Designing a nanobody against nitrogen regulatory protein P-II

The nanobody covers a patch of the cyanobacterial nitrogen regulatory protein P-II made up of one face of a helix, neighbouring strands and adjoining loops.

Target sequence: MFESPHPSLQTVKKVDIIVSHALLEETLSVLDVVGVSGYTVLGNASGKGDRGLSRDDLDCDYSGNYIMTVCNSDEQLNRLIDKIQPFLKKAGGIFVVTTAQWLTH

Starting nanobody: QVQLQESGGGLVMTGGSLRLSCAVSGRTLGIINMAWFRQAPGKEREFVSGMIWYGDRTYSADSVKDRFTISRDKTKNTVYLQMNSLKPEDTAVYYCAASLTYSSSGYSRLSLYDYWGQGTQVTVSS

Predicted complex (target, then binder):
Amino acid sequence: MFESPHPSLQTVKKVDIIVSHALLEETLSVLDVVGVSGYTVLGNASGKGDRGLSRDDLDCDYSGNYIMTVCNSDEQLNRLIDKIQPFLKKAGGIFVVTTAQWLTH
Amino acid sequence: QVQLQESGGGLVMTGGSLRLSCAVSGRTLGIINMAWFRQAPGKEREFVSGMIWYGDRTYSADSVKDRFTISRDKTKNTVYLQMNSLKPEDTAVYYCAASLTYSSSGYSRLSLYDYWGQGTQVTVSS
């Protein structure tokens, strides 16, 4: 981790989540409970994996949603991981953490 | 590619109810966020109510949250706005809008919506 070079940039943990449509509401509820400052959802995220496209492309189980959020502290990130990991292990999904810089405005 | 068509507007007395419909057609894959906006004469278009296409999550402007309910018929690709306890201040053209993106902090901004209907007039009289 390095110091921010611009005063309007803040170092954060960026979290990228991909879950099926069936898990979207529960995932957003976890984000609410953890208290993330906000999130963005993309309506369609196609891909290949345990639950990839295997049938007529009409099954909502292999069409997913991409969710992006940020965590401003390791404590918040750890709480998010603790709450989401159990259901990701059962149902599948992607959870990626990246150190990033966020432009404040 | 996506077409939105509102219907159900009209004249209604104060205290009455009206249900607006928005038929969604065309290339609807990827739509995640549906919303109703309204514009009274001489005013800016303003957010009324919205929902995430999947699940039961909805959100509404404070001025209407106890009176208006957004919903969806999962079988008809149709979004509704149930308006109860109508007031003269609710008089406006009501627009249906759709987006490929939902933002928890920005869902009320006009610029986040890619597709718009033509609007339906709602007039609330004394």

All structures and outcomes here are computed rather than measured, so every statement about binding is a prediction. Residues are numbered sequentially along each chain, not by an antibody scheme. Mutations are always in the nanobody, and each variant is made from and compared with the best design so far, initially the starting sequence.

1. What do G30T, Y54I and D56E do together? Tyr54 rests against the target's His21 and Leu24, while Gly30 grazes its Gly43 and Asn44, and Asp56 its Glu25. Result: Predicted affinity is lower, and the variant is dropped. Ile54 keeps the tyrosine's partners, but the binder's Leu100 loses its backbone hydrogen bond to target Gly43, which may explain the decline.

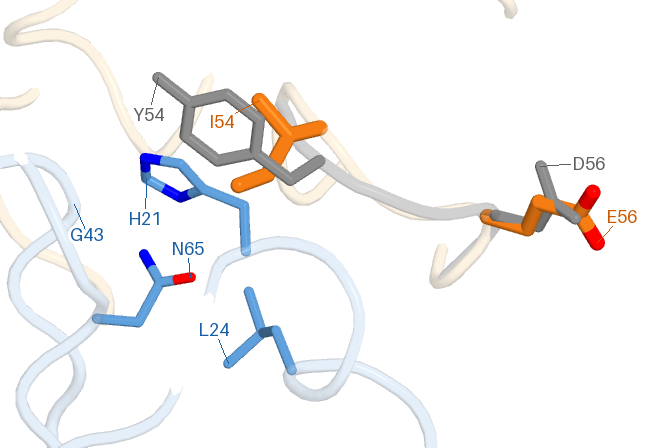
Y54I and D56E near target His21 and Leu24, with old side chains gray, new ones orange and target residues blue. In every panel, a dashed line is a polar contact in that particular model; the discussion ignores those that don't recur across predictions.

2. How does the design respond to three leucines, I32L, I52L and Y54L? Ile32 lies against target Val41 and Gly43, Ile52 brushes Leu24 and Leu28, and Tyr54 meets His21 and Leu24. Result: The variant has lower predicted affinity. It cannot be placed reliably on the target. All three positions stay hydrophobic, so side-chain shape may matter.

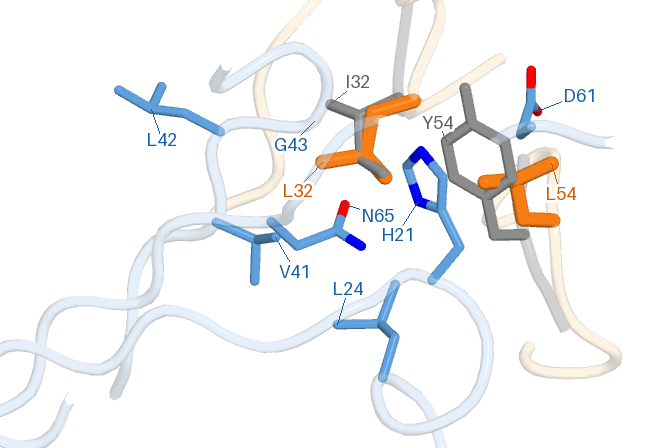
I32L and Y54L beside target His21, Leu24, Val41 and Gly43.

3. What about two serines, G30S and T101S? Gly30 skims target Gly43 and Asn44, and Thr101 in CDR3 leans on target Leu42. Result: Predicted affinity falls. Ser30 has no lasting contact and Ser101 only grazes target Val41 and Leu42, suggesting that threonine's methyl group provides useful packing.

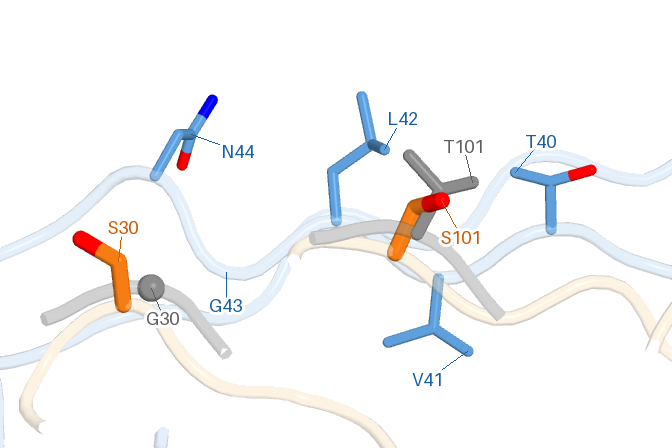
T101S and G30S near target Leu42, Gly43 and Asn44.

4. What follows from R57H with S103F? Arg57 in CDR2 lies against target Glu25 and Leu28 and forms salt bridges with Glu25 and Asp32; Ser103 lightly touches target Tyr39 and Thr40. Result: Predicted affinity is much lower. No dependable pose emerges, but histidine, shorter and mostly neutral, probably cannot bridge the two acids.

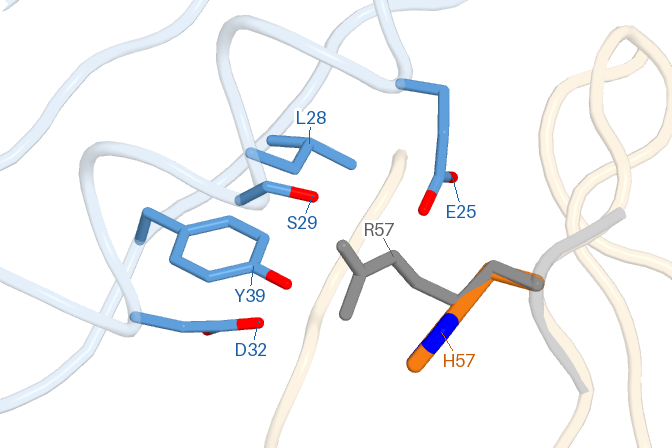
R57H, overlaid on the earlier pose, with target Glu25, Leu28 and Asp32.

5. How do Y54I, T101D and S103D fare? Tyr54 contacts target His21 and Leu24, Thr101 contacts Leu42, and Ser103 just reaches Tyr39 and Thr40. Result: There is a large drop in predicted affinity. The binding geometry is uncertain. A charge beside the target's hydrophobic Leu42 is a plausible cost, though the three effects cannot be separated.

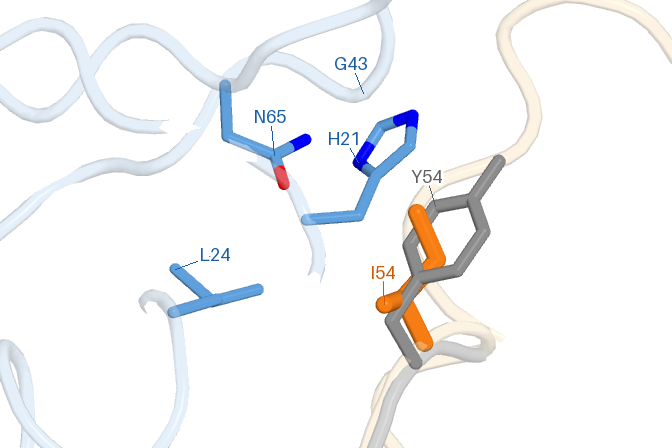
Y54I, overlaid on the earlier pose, with target His21 and Leu24.

6. What happens with two tyrosines in CDR3, T101Y and S104Y? Thr101 sits against target Leu42, while Ser104 nestles against target Tyr39 and hydrogen-bonds to its backbone. Result: Predicted affinity is far lower. The model finds no convincing placement, perhaps because large rings do not fit where the two backbones run close together.

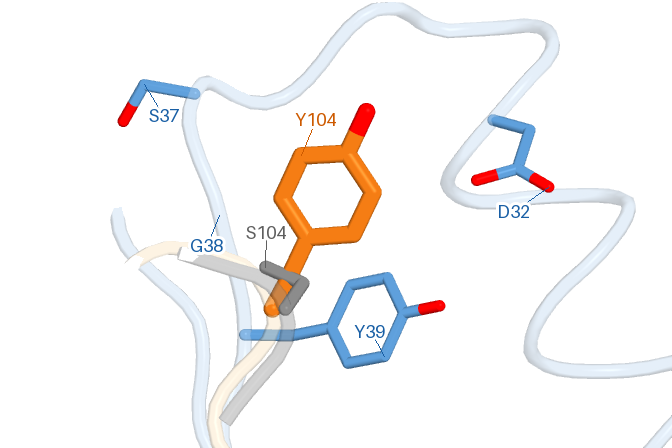
S104Y beside target Ser37, Gly38 and Tyr39.

7. Where do I32N and L100I lead? Ile32 in CDR1 covers target Val41 and Gly43, and Leu100 shares a backbone hydrogen bond with that glycine. Result: The pair lowers predicted affinity sharply. The pose is unresolved. Asparagine may suit the nonpolar patch poorly, and isoleucine's branching near the backbone could disturb CDR3.

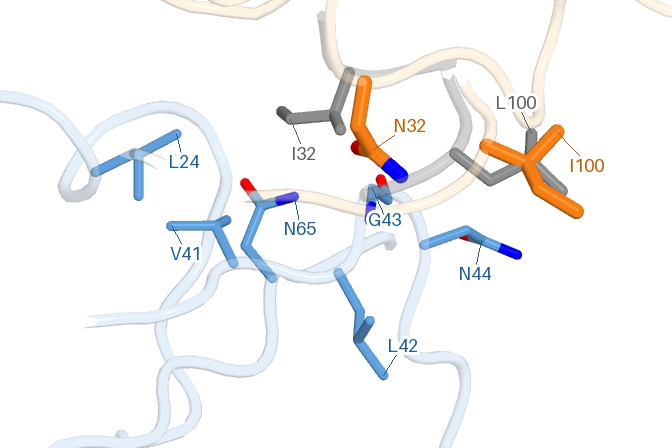
I32N and L100I, overlaid on the earlier pose, with target Val41, Leu42 and Gly43.

8. What do Y54F and R57Y change in CDR2? Tyr54 touches target His21 and Leu24, while Arg57 touches Leu28 and pairs with Glu25 and Asp32. Result: Predicted affinity is lower, so the starting sequence remains the best design so far. The new contacts are uncertain, but tyrosine cannot replace arginine's charge, a likely contributor.

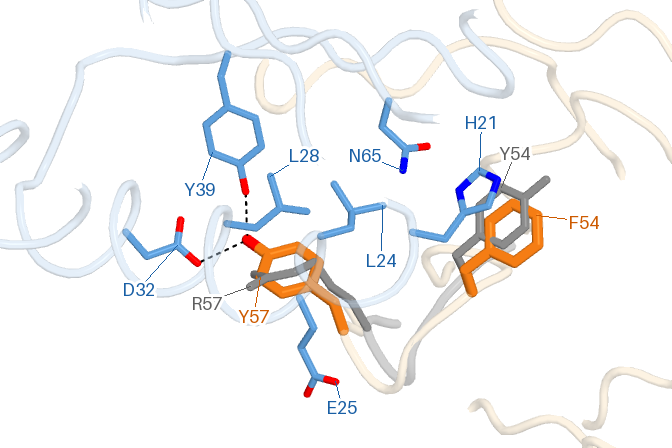
R57Y and Y54F facing target His21, Leu24, Glu25 and Asp32.

9. What comes of G55L with Y102F? Gly55 in CDR2 has no stable partner; Tyr102 in CDR3 lies against target Tyr39 and Val41, with a backbone hydrogen bond to the latter. Result: Predicted affinity is higher, and both mutations are carried forward. Leu55 settles against target Leu24 and Glu25, while Phe102 preserves the tyrosine's contacts. Added packing on the helix is the likelier reason, although neither mutation is tested alone.

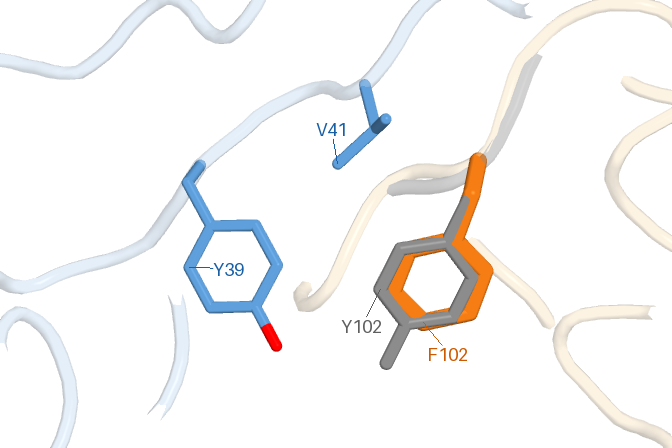
Y102F with target Tyr39 and Val41.

10. How does the design take D56S, S103D and R109D? Asp56 and Arg109 make no consistent contact, and Ser103 brushes target Tyr39 and Thr40. Result: Predicted affinity is essentially unchanged, and the variant is not kept. Asp103 gains a hydrogen bond to target Thr40, while the other two positions remain unengaged. That bond may be worth little, or the other mutations may offset it.

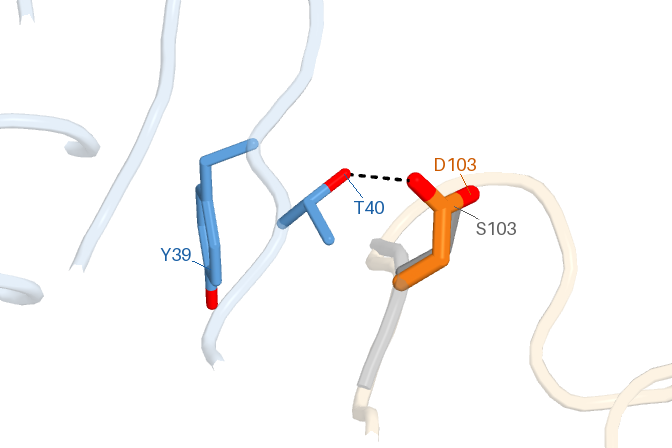
S103D with target Tyr39 and Thr40.

11. What is the effect of Y54N, S103Y and S104D? Tyr54 has no steady partner at this stage, Ser103 grazes target Tyr39 and Thr40, and Ser104 makes two hydrogen bonds to the Tyr39 backbone. Result: Predicted affinity drops steeply. Asn54 stays unengaged, Tyr103 meets target Thr40, and Asp104 lies against Gly38 and Tyr39 but keeps only the bond between backbones. Aspartate cannot donate a hydrogen bond as serine's hydroxyl does, which may account for part of the loss.

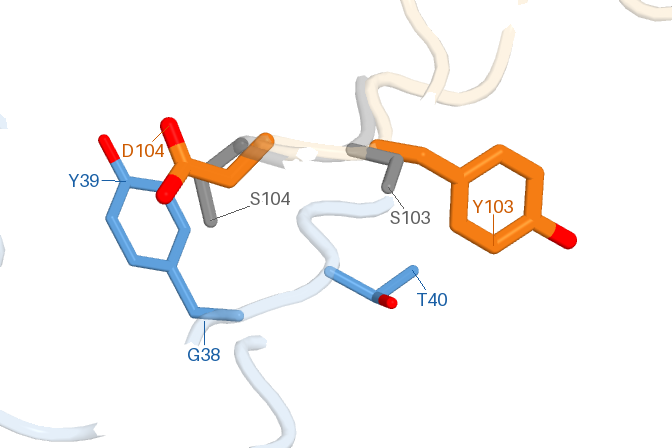
S104D and S103Y along target Gly38, Tyr39 and Thr40.

12. What about L29S, T101V and S105N? Leu29 currently rests on target Ala45 and Thr101 on Leu42, while Ser105 has no regular contact. Result: The variant has higher predicted affinity and becomes the best design so far. Ser29 loses contact, Val101 stays on target Leu42, and Asn105 hydrogen-bonds to the target's Ser37 backbone. The binder's Tyr54 also gains packing with target Leu24 and a hydrogen bond to Asn65. The new bonds and a more hydrophobic partner for Leu42 may all contribute.

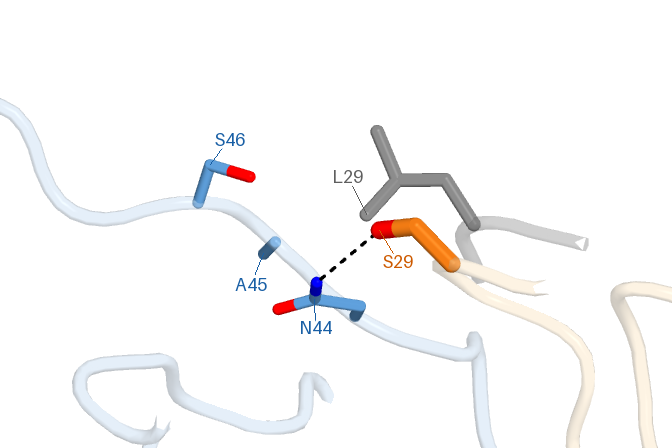
L29S near target Asn44, Ala45 and Ser46.

13. How do I32M, Y59F and S104W play out? Ile32 sits on target Val41 and Gly43, Tyr59 skims target Tyr39, and Ser104 bonds to that tyrosine's backbone. Result: Predicted affinity is much lower. No trustworthy pose is found. As with tyrosine at position 104, crowding by tryptophan is a reasonable suspicion.

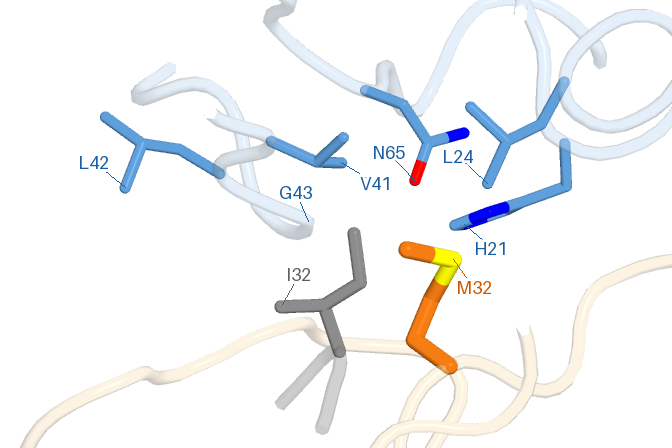
I32M with target Val41, Leu42 and Gly43.

14. What happens with Y59S and F102L? Tyr59 only grazes target Tyr39, whereas Phe102 lies against both Tyr39 and Val41. Result: A large fall in predicted affinity follows. Leu102 keeps the packing and backbone bond with target Val41, but neither new residue engages Tyr39, and the binder's Asn105 loses its bond to target Ser37. A ring at 102 may be needed to span both partners.

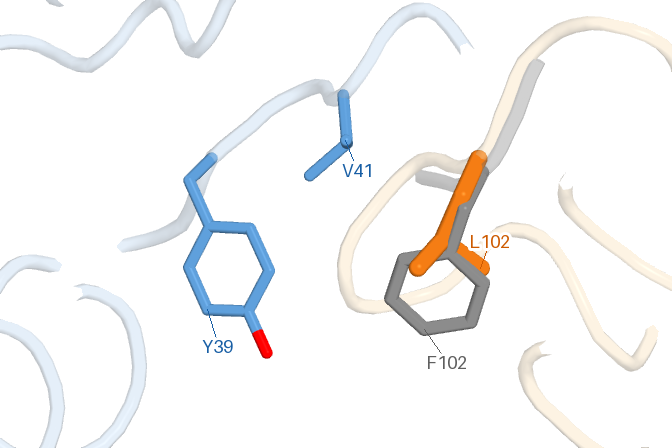
F102L with target Tyr39 and Val41.

15. What do G30S and R57F bring? Gly30 brushes target Gly43 and Asn44; Arg57 packs along the helix, bridges target Glu25 and Asp32, and now hydrogen-bonds to Ser29. Result: Predicted affinity is far lower. Ser30 keeps the same faint contacts, but Phe57 merely skims target Asp32 and Tyr39. The lost salt bridges are the most likely cause.

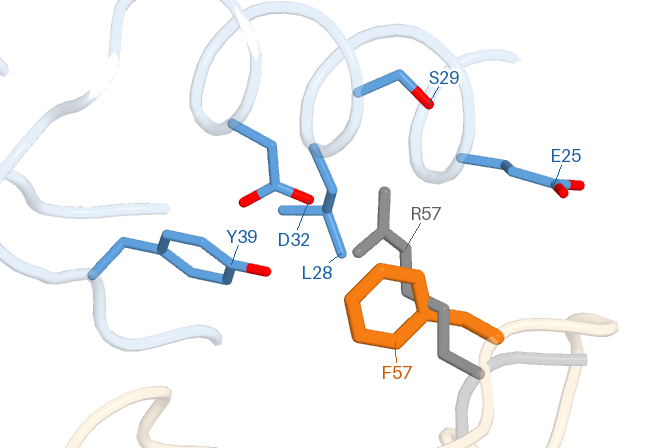
R57F with target Glu25, Ser29, Asp32 and Tyr39.

16. How do F102W and S103Y fare? Phe102 spans target Tyr39 and Val41, and Ser103 lightly touches Tyr39 and Thr40. Result: The variant has much lower predicted affinity. Trp102 retains the old contacts and Tyr103 rests on target Thr40. The binder's Tyr54 gains a bond to the target's Gly43 backbone, while Arg57 loses its bond to target Ser29. These contacts do not explain so large a drop.

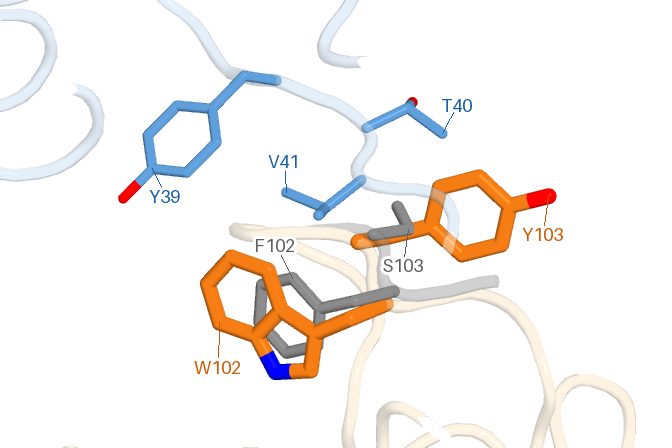
F102W and S103Y along target Tyr39, Thr40 and Val41.

17. What follows from L100N with S103D? Leu100 shares a backbone hydrogen bond with target Gly43, and Ser103 grazes target Tyr39 and Thr40. Result: Predicted affinity is higher, and both mutations are kept. Asn100 preserves the backbone bond and Asp103 hydrogen-bonds to target Thr40, although the binder's Tyr54 lets go of target Leu24 and Asn65. The new bond may help, but it also appears in variant 10 without a gain, so S103D cannot take the credit alone.

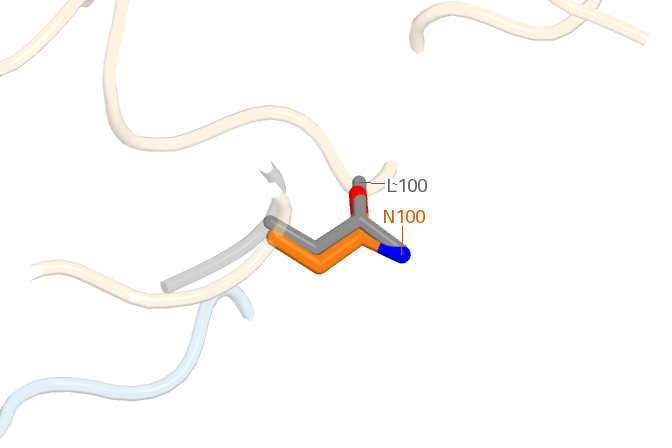
L100N, with no target residue close enough to be drawn.

The best design overall is variant 17, which carries L29S, G55L, L100N, T101V, Y102F, S103D and S105N. Its predicted affinity is much higher than the starting nanobody's, and its interface is modelled with moderate confidence.

Final sequence: QVQLQESGGGLVMTGGSLRLSCAVSGRTSGIINMAWFRQAPGKEREFVSGMIWYLDRTYSADSVKDRFTISRDKTKNTVYLQMNSLKPEDTAVYYCAASNVFDSNGYSRLSLYDYWGQGTQVTVSS

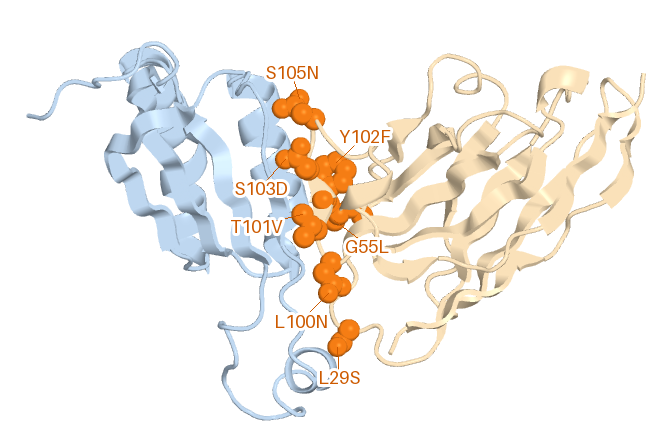
The whole final complex, with the target pale blue, the binder pale orange and side chains that differ from the start as orange spheres.

What, then, does this target want from a binder? Mutations always come in groups here, so preferences at single positions are inferences. The predictions favor a CDR3 that runs along the target strand, with backbone hydrogen bonds from binder positions 100, 102 and 104 to target Gly43, Val41 and Tyr39. They favor a compact hydrophobic valine at 101, phenylalanine at 102 and a small hydrogen-bond donor, serine, at 104. Aspartate at 103 and asparagine at 105 add polar contacts with target Thr40 and Ser37.

Against the helix, the predictions favor arginine at binder position 57 to pair with target Glu25 and Asp32, and leucine at 55 to cover target Leu24. The binder's Ile32 and Tyr54 are best retained, since every variant replacing either has lower predicted affinity. The predictions argue against removing the charge at 57, putting aromatic rings at 101, 103 or 104, placing aspartate at 101 or 104, and exchanging Phe102 for leucine or tryptophan.